# Substitutions in a minibinder against an N-acetylmuramoyl-L-alanine amidase

The target is an N-acetylmuramoyl-L-alanine amidase family protein from Sporomusaceae.

Target sequence: MSRVQGYGLNEKELIFMFICLDPGHSGPAEPGACFHNLHEADLNLAIALQTANALRQSGASVCLTRAENIVDDSLTWRAEFANTAGCDAFLSIHCNAAEDDTARGIESYYYPGSAPGRFLAGSVQNELNGLRYSLDRGVKDAFFTVLAATSMPAVLVECGFITQYQDRQILCAPSWQQAIGQALARSLLNVSV

Starting binder sequence: MSRRERREELLRELEEALRELGLDPKEILRLMRKKMRGEGELTEEEEEKVAEAARALAEVQRDFPEFSMYEIYKVLERLAEEEE

Structure prediction before any mutation:
């Protein structure tokens, strides 16, 4: 006797969530914010990989728009893939920057008018604030392309300021990257329940 | 082994993993492109087929973290072309 076991064939609600993680920017060709030799794209990737690991350990299915540095791809392709795949949530992971090197803190963005996006952004912000590694800059709305183009609850999180010393030390530390990734995973799983 | 040779070896392993999924690359790509480009409606059965394929590709990425979903998609395109 054999049973067909297929991804998503057995009662979606009981088995899987499907999360798309988007490590912002692409790598050396499009690094995002920089501080000396430190590129935002590398921090975004490190945090996204930890988030993916934590989500998978909890039974969620995860796709990453990238799992390494890549040649730049279009922002719309990232959203188009998530929409086509039918992902339940979309999280774009970024690190912030400012000319004022004292600016620091965590902020999460949703697309204007999206109640599901606002709720998810609140969950993200709450979980990261609970780690107490930086200041709470709040939940905000913004017209980011990746948020505009996705059709599921979507958030862009700024995990801290690469240009500010304390935030930068946290963002670069592997143990903190893991803690942040675990918090991001919890934020996504909490909303899905 | 050079980094280039190592990546070529990983690419061959990825191709084999994608073949083992049992997907029809031409059909899946046709449906995914149609949905991505807004070039018509998919039936409910076609939507499920695309969703199942997307989840399977995501599971392959779990075993091949060196490749983005975009890169996996491009490899699937190459496999579809090899059938002709």
């Amino acid at each position: 006797m054999s049973r067909v076991q297929g991804y998503g064939l057995n009662e979606k609600e009981l088995i899987f969530m499907f999360i798309c993680l988007d490590p912002g920017h692409s790598g050396p060709a499009e690094p995002g914010a920089c501080f000396h030799n430190l590129h935002e794209a590398d921090l975004n990737l490190a945090i996204a990989l930890q988030t993916a690991n934590a989500l998978r350990q909890s039974g969620a299915s995860v796709c990453l728009t990238r799992a390494e540095n890549i040649v730049d791809d279009s922002l719309t392709w990232r959203a188009e893939f998530a929409n086509t795949a039918g992902c339940d949530a979309f999280l774009s992971i970024h690190c912030n920057a400012a000319e004022d090197d004292t600016a620091r803190g965590i902020e999460s963005y949703y697309y204007p008018g999206s109640a599901p996006g606002r709720f998810l952004a609140g969950s993200v912000q709450n979980e990261l604030n609970g780690l107490r590694y930086s200041l709470d800059r709040g939940v905000k709305d913004a017209f980011f392309t990746v948020l505009a183009a996705t059709s599921m609850p979507a958030v862009l999180v700024e995990c801290g300021f690469i240009t500010q010393y304390q935030d930068r030390q946290i963002l670069c530390a592997p143990s903190w990257q893991q803690a942040i990734g675990q918090a991001l995973a919890r934020s996504l799983l909490n909303v899905s329940v | 082994m050079s980094r280039r040779e190592r990546r070529e070896e990983l690419l061959r392993e990825l191709e084999e993993a994608l073949r083992e999924l049992g997907l029809d690359p031409k059909e899946i790509l046709r449906l995914m492109r149609k949905k991505m480009r807004g070039e018509g409606e998919l039936t409910e059965e076609e939507e499920e087929k695309v969703a199942e394929a997307a989840r399977a590709l995501a599971e392959v990425q779990r075993d091949f973290p060196e490749f983005s979903m975009y890169e996996i998609y491009k490899v699937l395109e190459r496999l579809a072309e090899e059938e002709e």

All structures and binding effects here are computed, and none has been tested experimentally.

## Trial 1: M69Y

With M69Y in helix 4, the binder is predicted to bind more weakly than the starting design. The methionine rests against target F81, whereas the tyrosine variant cannot be placed reliably on the target. A rigid ring may fit poorly where a flexible chain lies. The starting sequence remains the working design.

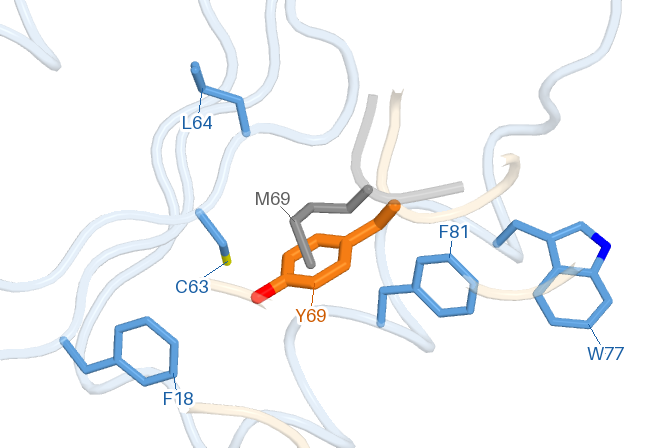
M69Y near target F18, C63, L64, W77 and F81, with the old side chain in gray, the new one in orange and target residues in blue. The close-ups each come from a single predicted structure, whose polar contacts are dashed; some don't hold up in repeat predictions, and the text doesn't count them.

## Trial 2: A51R

A51R goes into helix 3, and computed binding goes up sharply. Alanine only grazes target A85, while arginine reaches lightly to target F18 and G86 as well. Binder A54 also gains packing against F18. These modest changes do not fully explain so large a gain. A51R joins the working design.

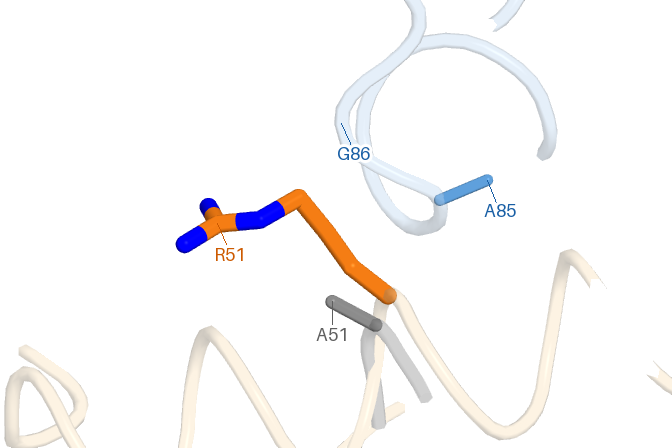
A51R beside target A85 and G86.

## Trial 3: R51E

R51E reverses the charge at the same position, and the predicted effect is strongly negative. Glutamate skims target T84, A85 and G86 but misses F18. Binder A58 and Q61 lose their packing on target C63 and L64, although new contacts appear, including a salt bridge from binder R7 to target E68. This patch may disfavor a negative charge, and R51 stays.

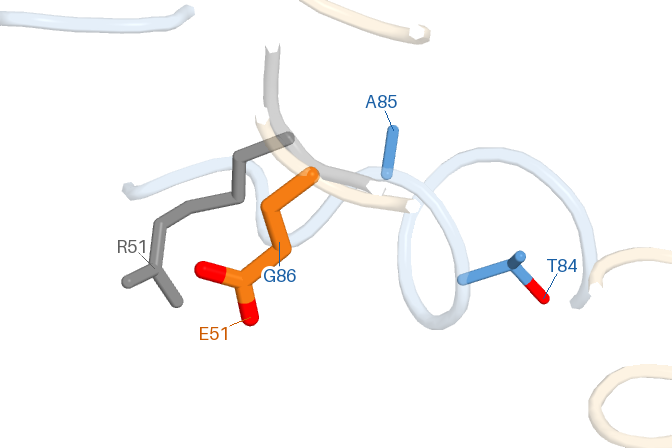
R51E beside target T84, A85 and G86.

## Trial 4: Q61L/E66R

Q61L in helix 3 and E66R in the following loop are together predicted to destabilize the complex greatly. Binder Q61 lies against target L64 and hydrogen bonds to its backbone, while binder E66 just brushes target E68. The variant has no dependable binding position. Leucine's side chain cannot make that hydrogen bond, a plausible cost, but the two effects cannot be separated. Neither substitution is kept.

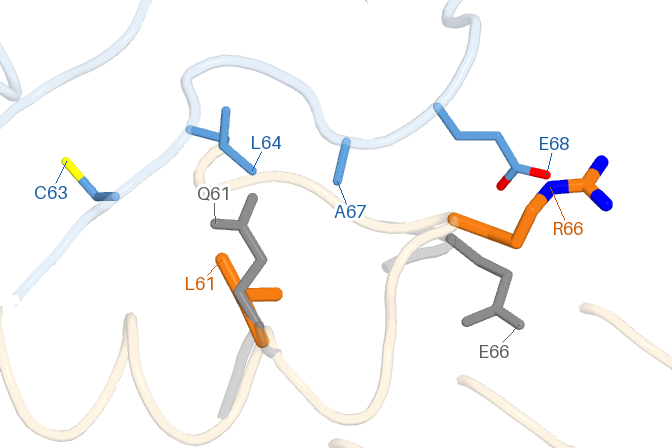
Q61L/E66R laid onto the earlier design's pose, near target C63, L64, A67 and E68.

## Trial 5: M32Q/Y73I

Pairing M32Q in helix 2 with Y73I in helix 4 sends computed binding far down. In the working design, M32 meets target T84 and Y73 leans on target W77; the variant's placement is uncertain. Added polarity at one site or the missing ring at the other could be responsible. Both substitutions are dropped.

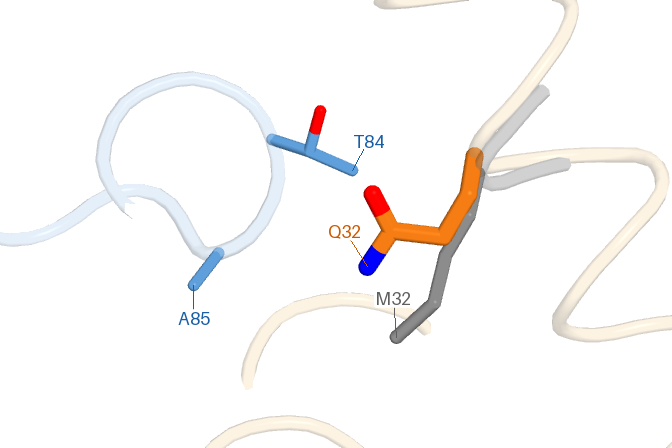
M32Q laid onto the earlier design's pose, near target T84 and A85.

## Trial 6: R55I

With R55I in helix 3, the design is predicted to bind more tightly. Arginine hydrogen bonds to the backbone of target I15 and F16 and lies against F16, F18 and S61. Isoleucine keeps only the packing on F18 and S61, both in target strands. A compact hydrophobic side chain may suit this surface well enough to outweigh the lost bonds. R55I is carried forward.

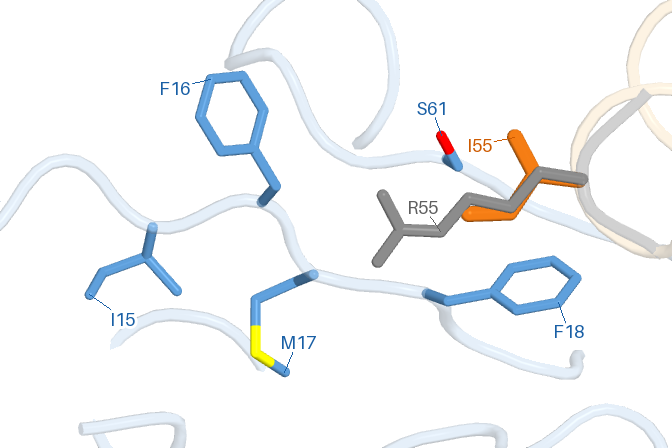
R55I with target I15, F16, M17, F18 and S61.

## Trial 7: A54K

The predicted effect of A54K, also in helix 3, is large and negative. Alanine nestles against target F18 and A85, and no convincing complex emerges with lysine. There is probably too little room for a long, charged side chain, so A54 remains.

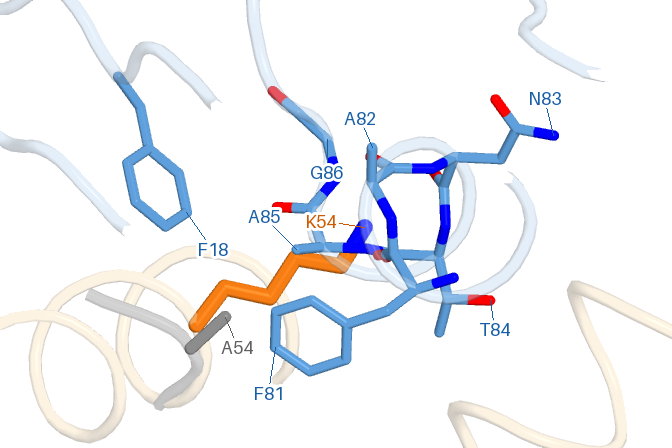
A54K laid onto the earlier design's pose, near target F18 and the stretch from F81 to G86.

## Trial 8: A58S

A58S, one helical turn along, leaves computed binding essentially unchanged. Alanine contacts target F18 and C63. Serine keeps C63, gives up F18 and hydrogen bonds to the backbone of target V62. The new bond may roughly repay the lost packing and the cost of taking a hydroxyl out of water. The working design retains alanine.

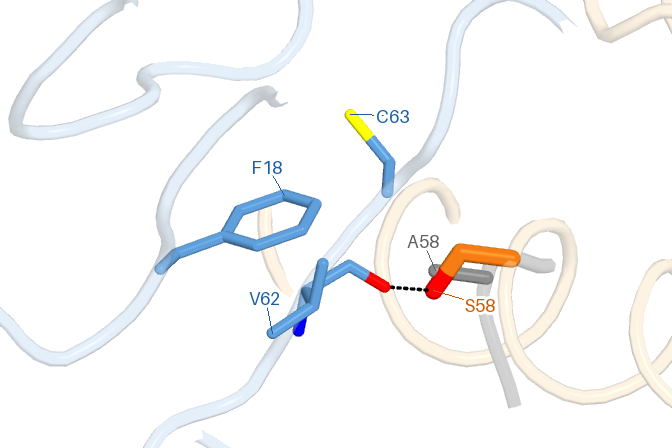
A58S with target F18, V62 and C63.

## Trial 9: A58L

At the same site, A58L is predicted to destabilize the complex severely. Alanine's fit against target F18 and C63 gives way to a model with no reliable arrangement. Since serine is tolerated, the likely obstacle is leucine's bulk. A58 stays.

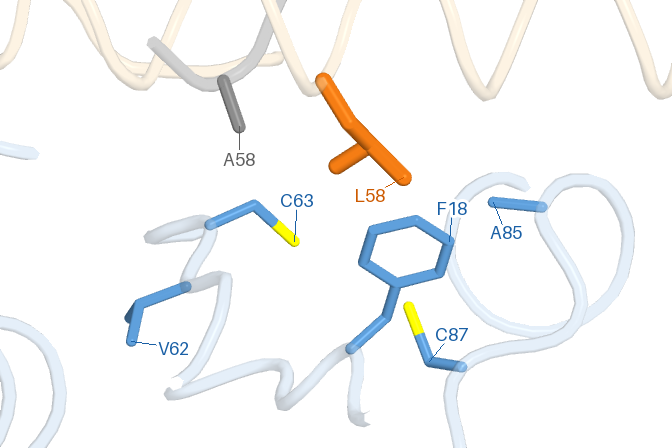
A58L among target F18, V62, C63, A85 and C87.

## Trial 10: R51E

R51E returns, now alongside I55, and computed binding drops steeply. In this working design, R51 forms a salt bridge with target D88, hydrogen bonds to the backbone of target F16 and G86, and lies against F18. The variant cannot be positioned with confidence. Glutamate cannot donate those bonds and would repel D88, which suggests why arginine is favored. R51 is retained.

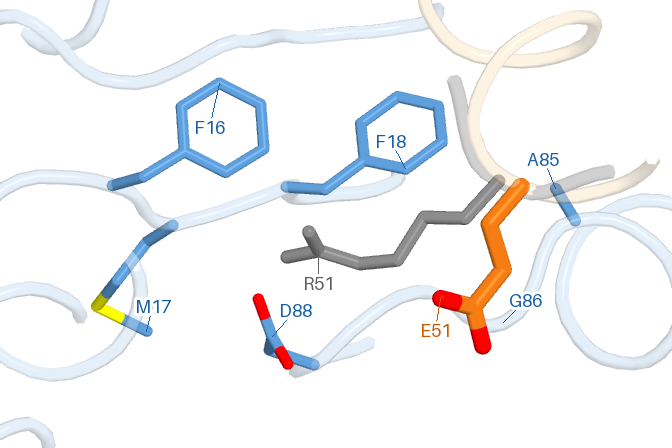
R51E near target F16, F18, G86 and D88.

## Trial 11: Y70K/A80G

Y70K/A80G changes two positions in helix 4, and the design is predicted to bind much more tightly. Lysine rests on target W77 as tyrosine does, while neither residue at binder position 80 makes lasting target contact. Elsewhere, binder L57, P65 and M69 gain packing on target F81, E68 and T65, respectively, and binder E66 no longer sits near the like-charged target E68.

The binder may be settling into a better fit, though neither substitution can be credited alone. Both enter the working design.

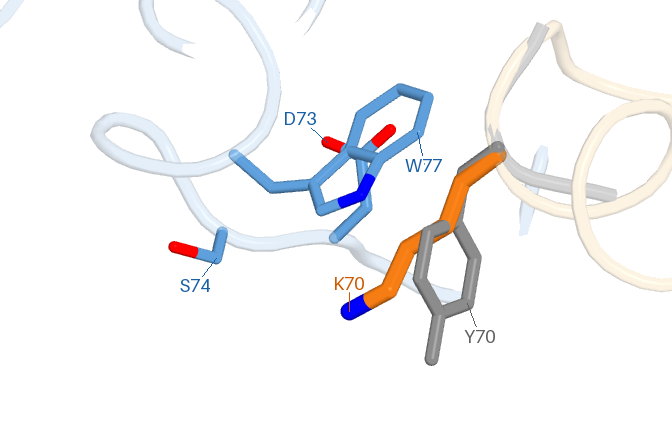
Y70K beside target D73, S74 and W77.

## Trial 12: M69Q

Computed binding goes down markedly with M69Q in helix 4. By now the methionine sits among target C63, T65, W77 and F81, with a hydrogen bond between its backbone and that of T65. The variant docks differently, putting glutamine against target F144. The side chains are similar in size, so methionine's hydrophobic character is probably what matters. M69 stays.

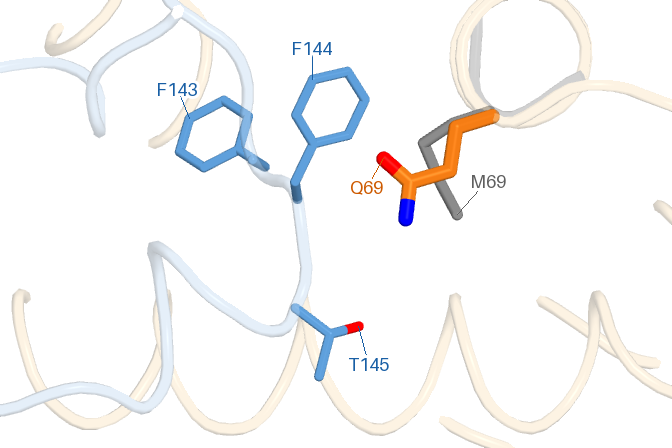
M69Q near target F143, F144 and T145, with the old binder laid onto the new pose.

## Trial 13: R51F/M69S

R51F/M69S alters helices 3 and 4, with a strongly negative predicted effect. The binder again relocates. Its position 51 leaves target F18 and D88 for L75, T76, T145 and A149. Its position 69 leaves target W77 and F81 to touch P112 and F143 and hydrogen bond to D141. Losing either anchor could explain the move, and the pair is discarded.

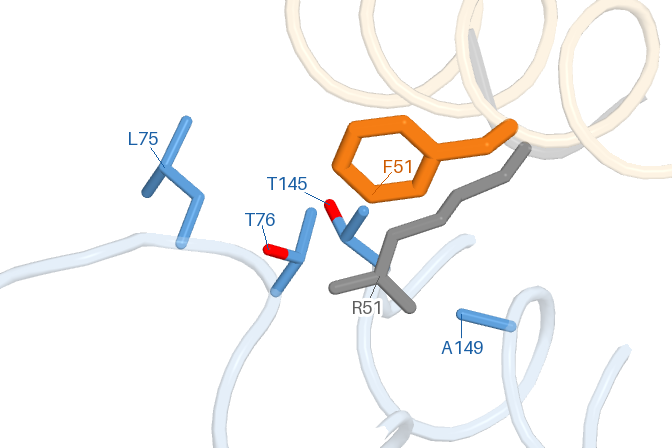
R51F near target L75, T76, T145 and A149, with the old binder laid onto the new pose.

## Trial 14: K35T

With K35T in helix 2, the design is predicted to bind far more weakly. Lysine lies along target T84 and hydrogen bonds to the backbone of N83 and T84, near the end of a target helix. Threonine bonds only to T84. Despite some new packing elsewhere, binder L57 and P65 lose their packing and M69 loses its backbone bond. Lysine's reach may help seat the whole binder, and it is kept.

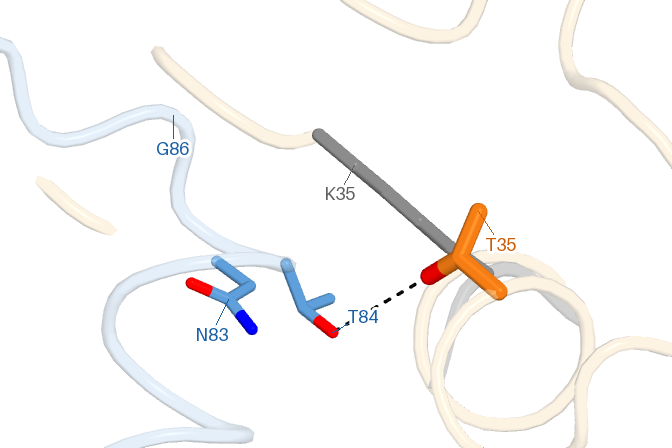
K35T with target N83, T84 and G86.

## Trial 15: A54T/A58M

A54T/A58M enlarges two helix 3 residues and is predicted to destabilize the complex substantially. Binder A54 sits against target F18 and A85, and A58 against target C63; the variant finds no trustworthy placement. Crowding would agree with the A54K and A58L results, although each substitution's share is unknown. Both alanines remain.

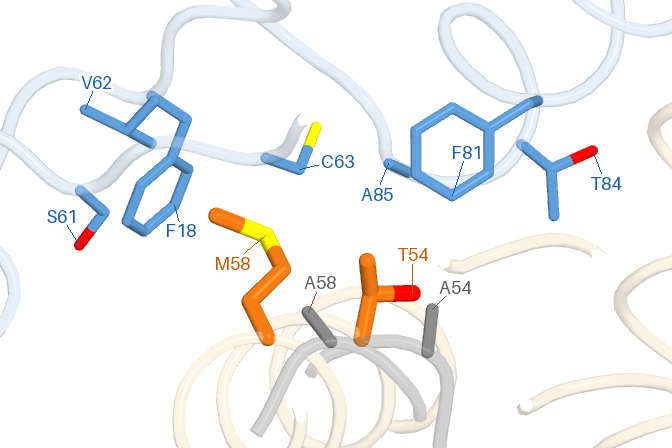
A54T/A58M near target F18, C63, F81 and A85.

## Trial 16: M32N/I55T

M32N in helix 2 comes with I55T in helix 3, and computed binding falls a long way. Asparagine still meets target T84, but threonine only grazes target F18 and S61, where isoleucine packs. Binder K35 loses its bond to target N83, and binder L57 and P65 lose packing. Reduced hydrophobic contact at either substituted site may contribute. The working design is unchanged.

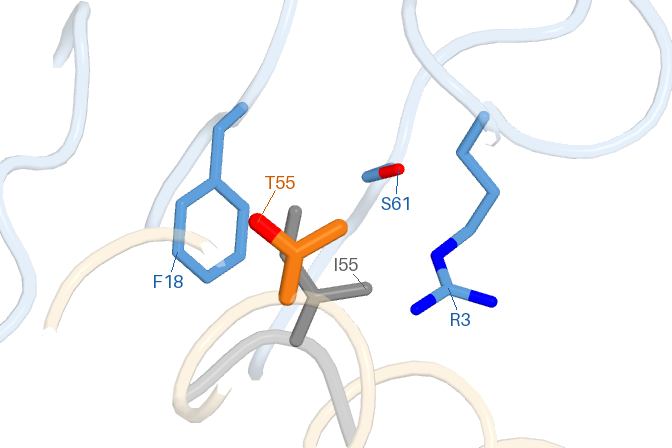
I55T with target R3, F18 and S61.

## Trial 17: I55Y

For I55Y in helix 3, the predicted effect is heavily negative. Tyrosine keeps isoleucine's contact with target S61 but loses F18, and binder R51 loses its bond to the target F16 backbone. The ring may be too large to sit where isoleucine does, so I55 stays.

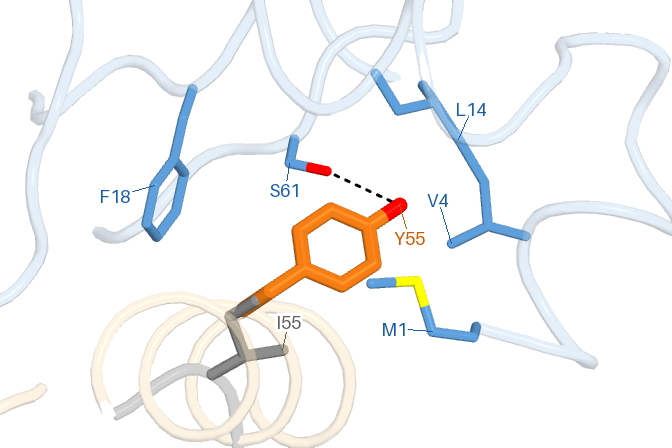
I55Y with target M1, V4, L14, F18 and S61.

## The final design: A51R/R55I/Y70K/A80G

The best design is the one from trial 11, which is predicted to bind far more tightly than the start and has a confidently modeled interface.

Final binder sequence: MSRRERREELLRELEEALRELGLDPKEILRLMRKKMRGEGELTEEEEEKVREAAIALAEVQRDFPEFSMKEIYKVLERLGEEEE

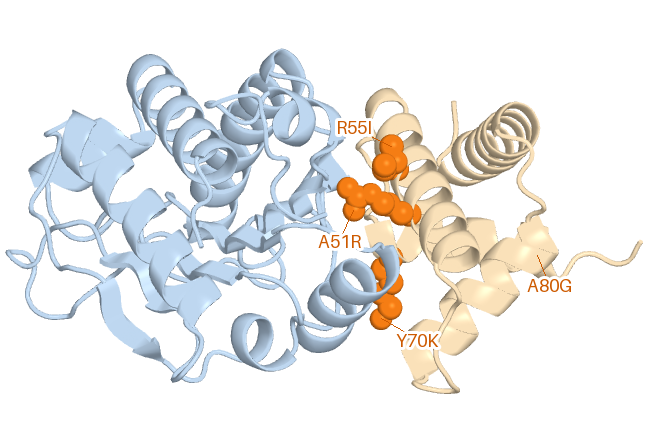
The final complex, with the target in pale blue, the binder in pale orange and side chains that differ from the start as orange spheres.

## What this target wants from a binder

The predictions favor a binder helix lying close against target F18, C63 and A85. That means small side chains: alanine at binder position 54, and alanine or serine at 58. Isoleucine is the best of those tried at 55, covering target F18 and S61, while arginine at 51 reaches target D88 and nearby backbone.

Around target W77 and F81, the models prefer flexible, hydrophobic methionine at binder position 69. Lysine at 35 holds the target backbone at N83 and T84. Binder K70 and G80 are supported only as a pair, and the case for keeping M32, Q61 and Y73 also rests on paired substitutions.

The predictions argue against bulk at binder positions 54 and 58, negative charge at 51, tyrosine at 55, shortening 35 to threonine, and polar replacements at 69.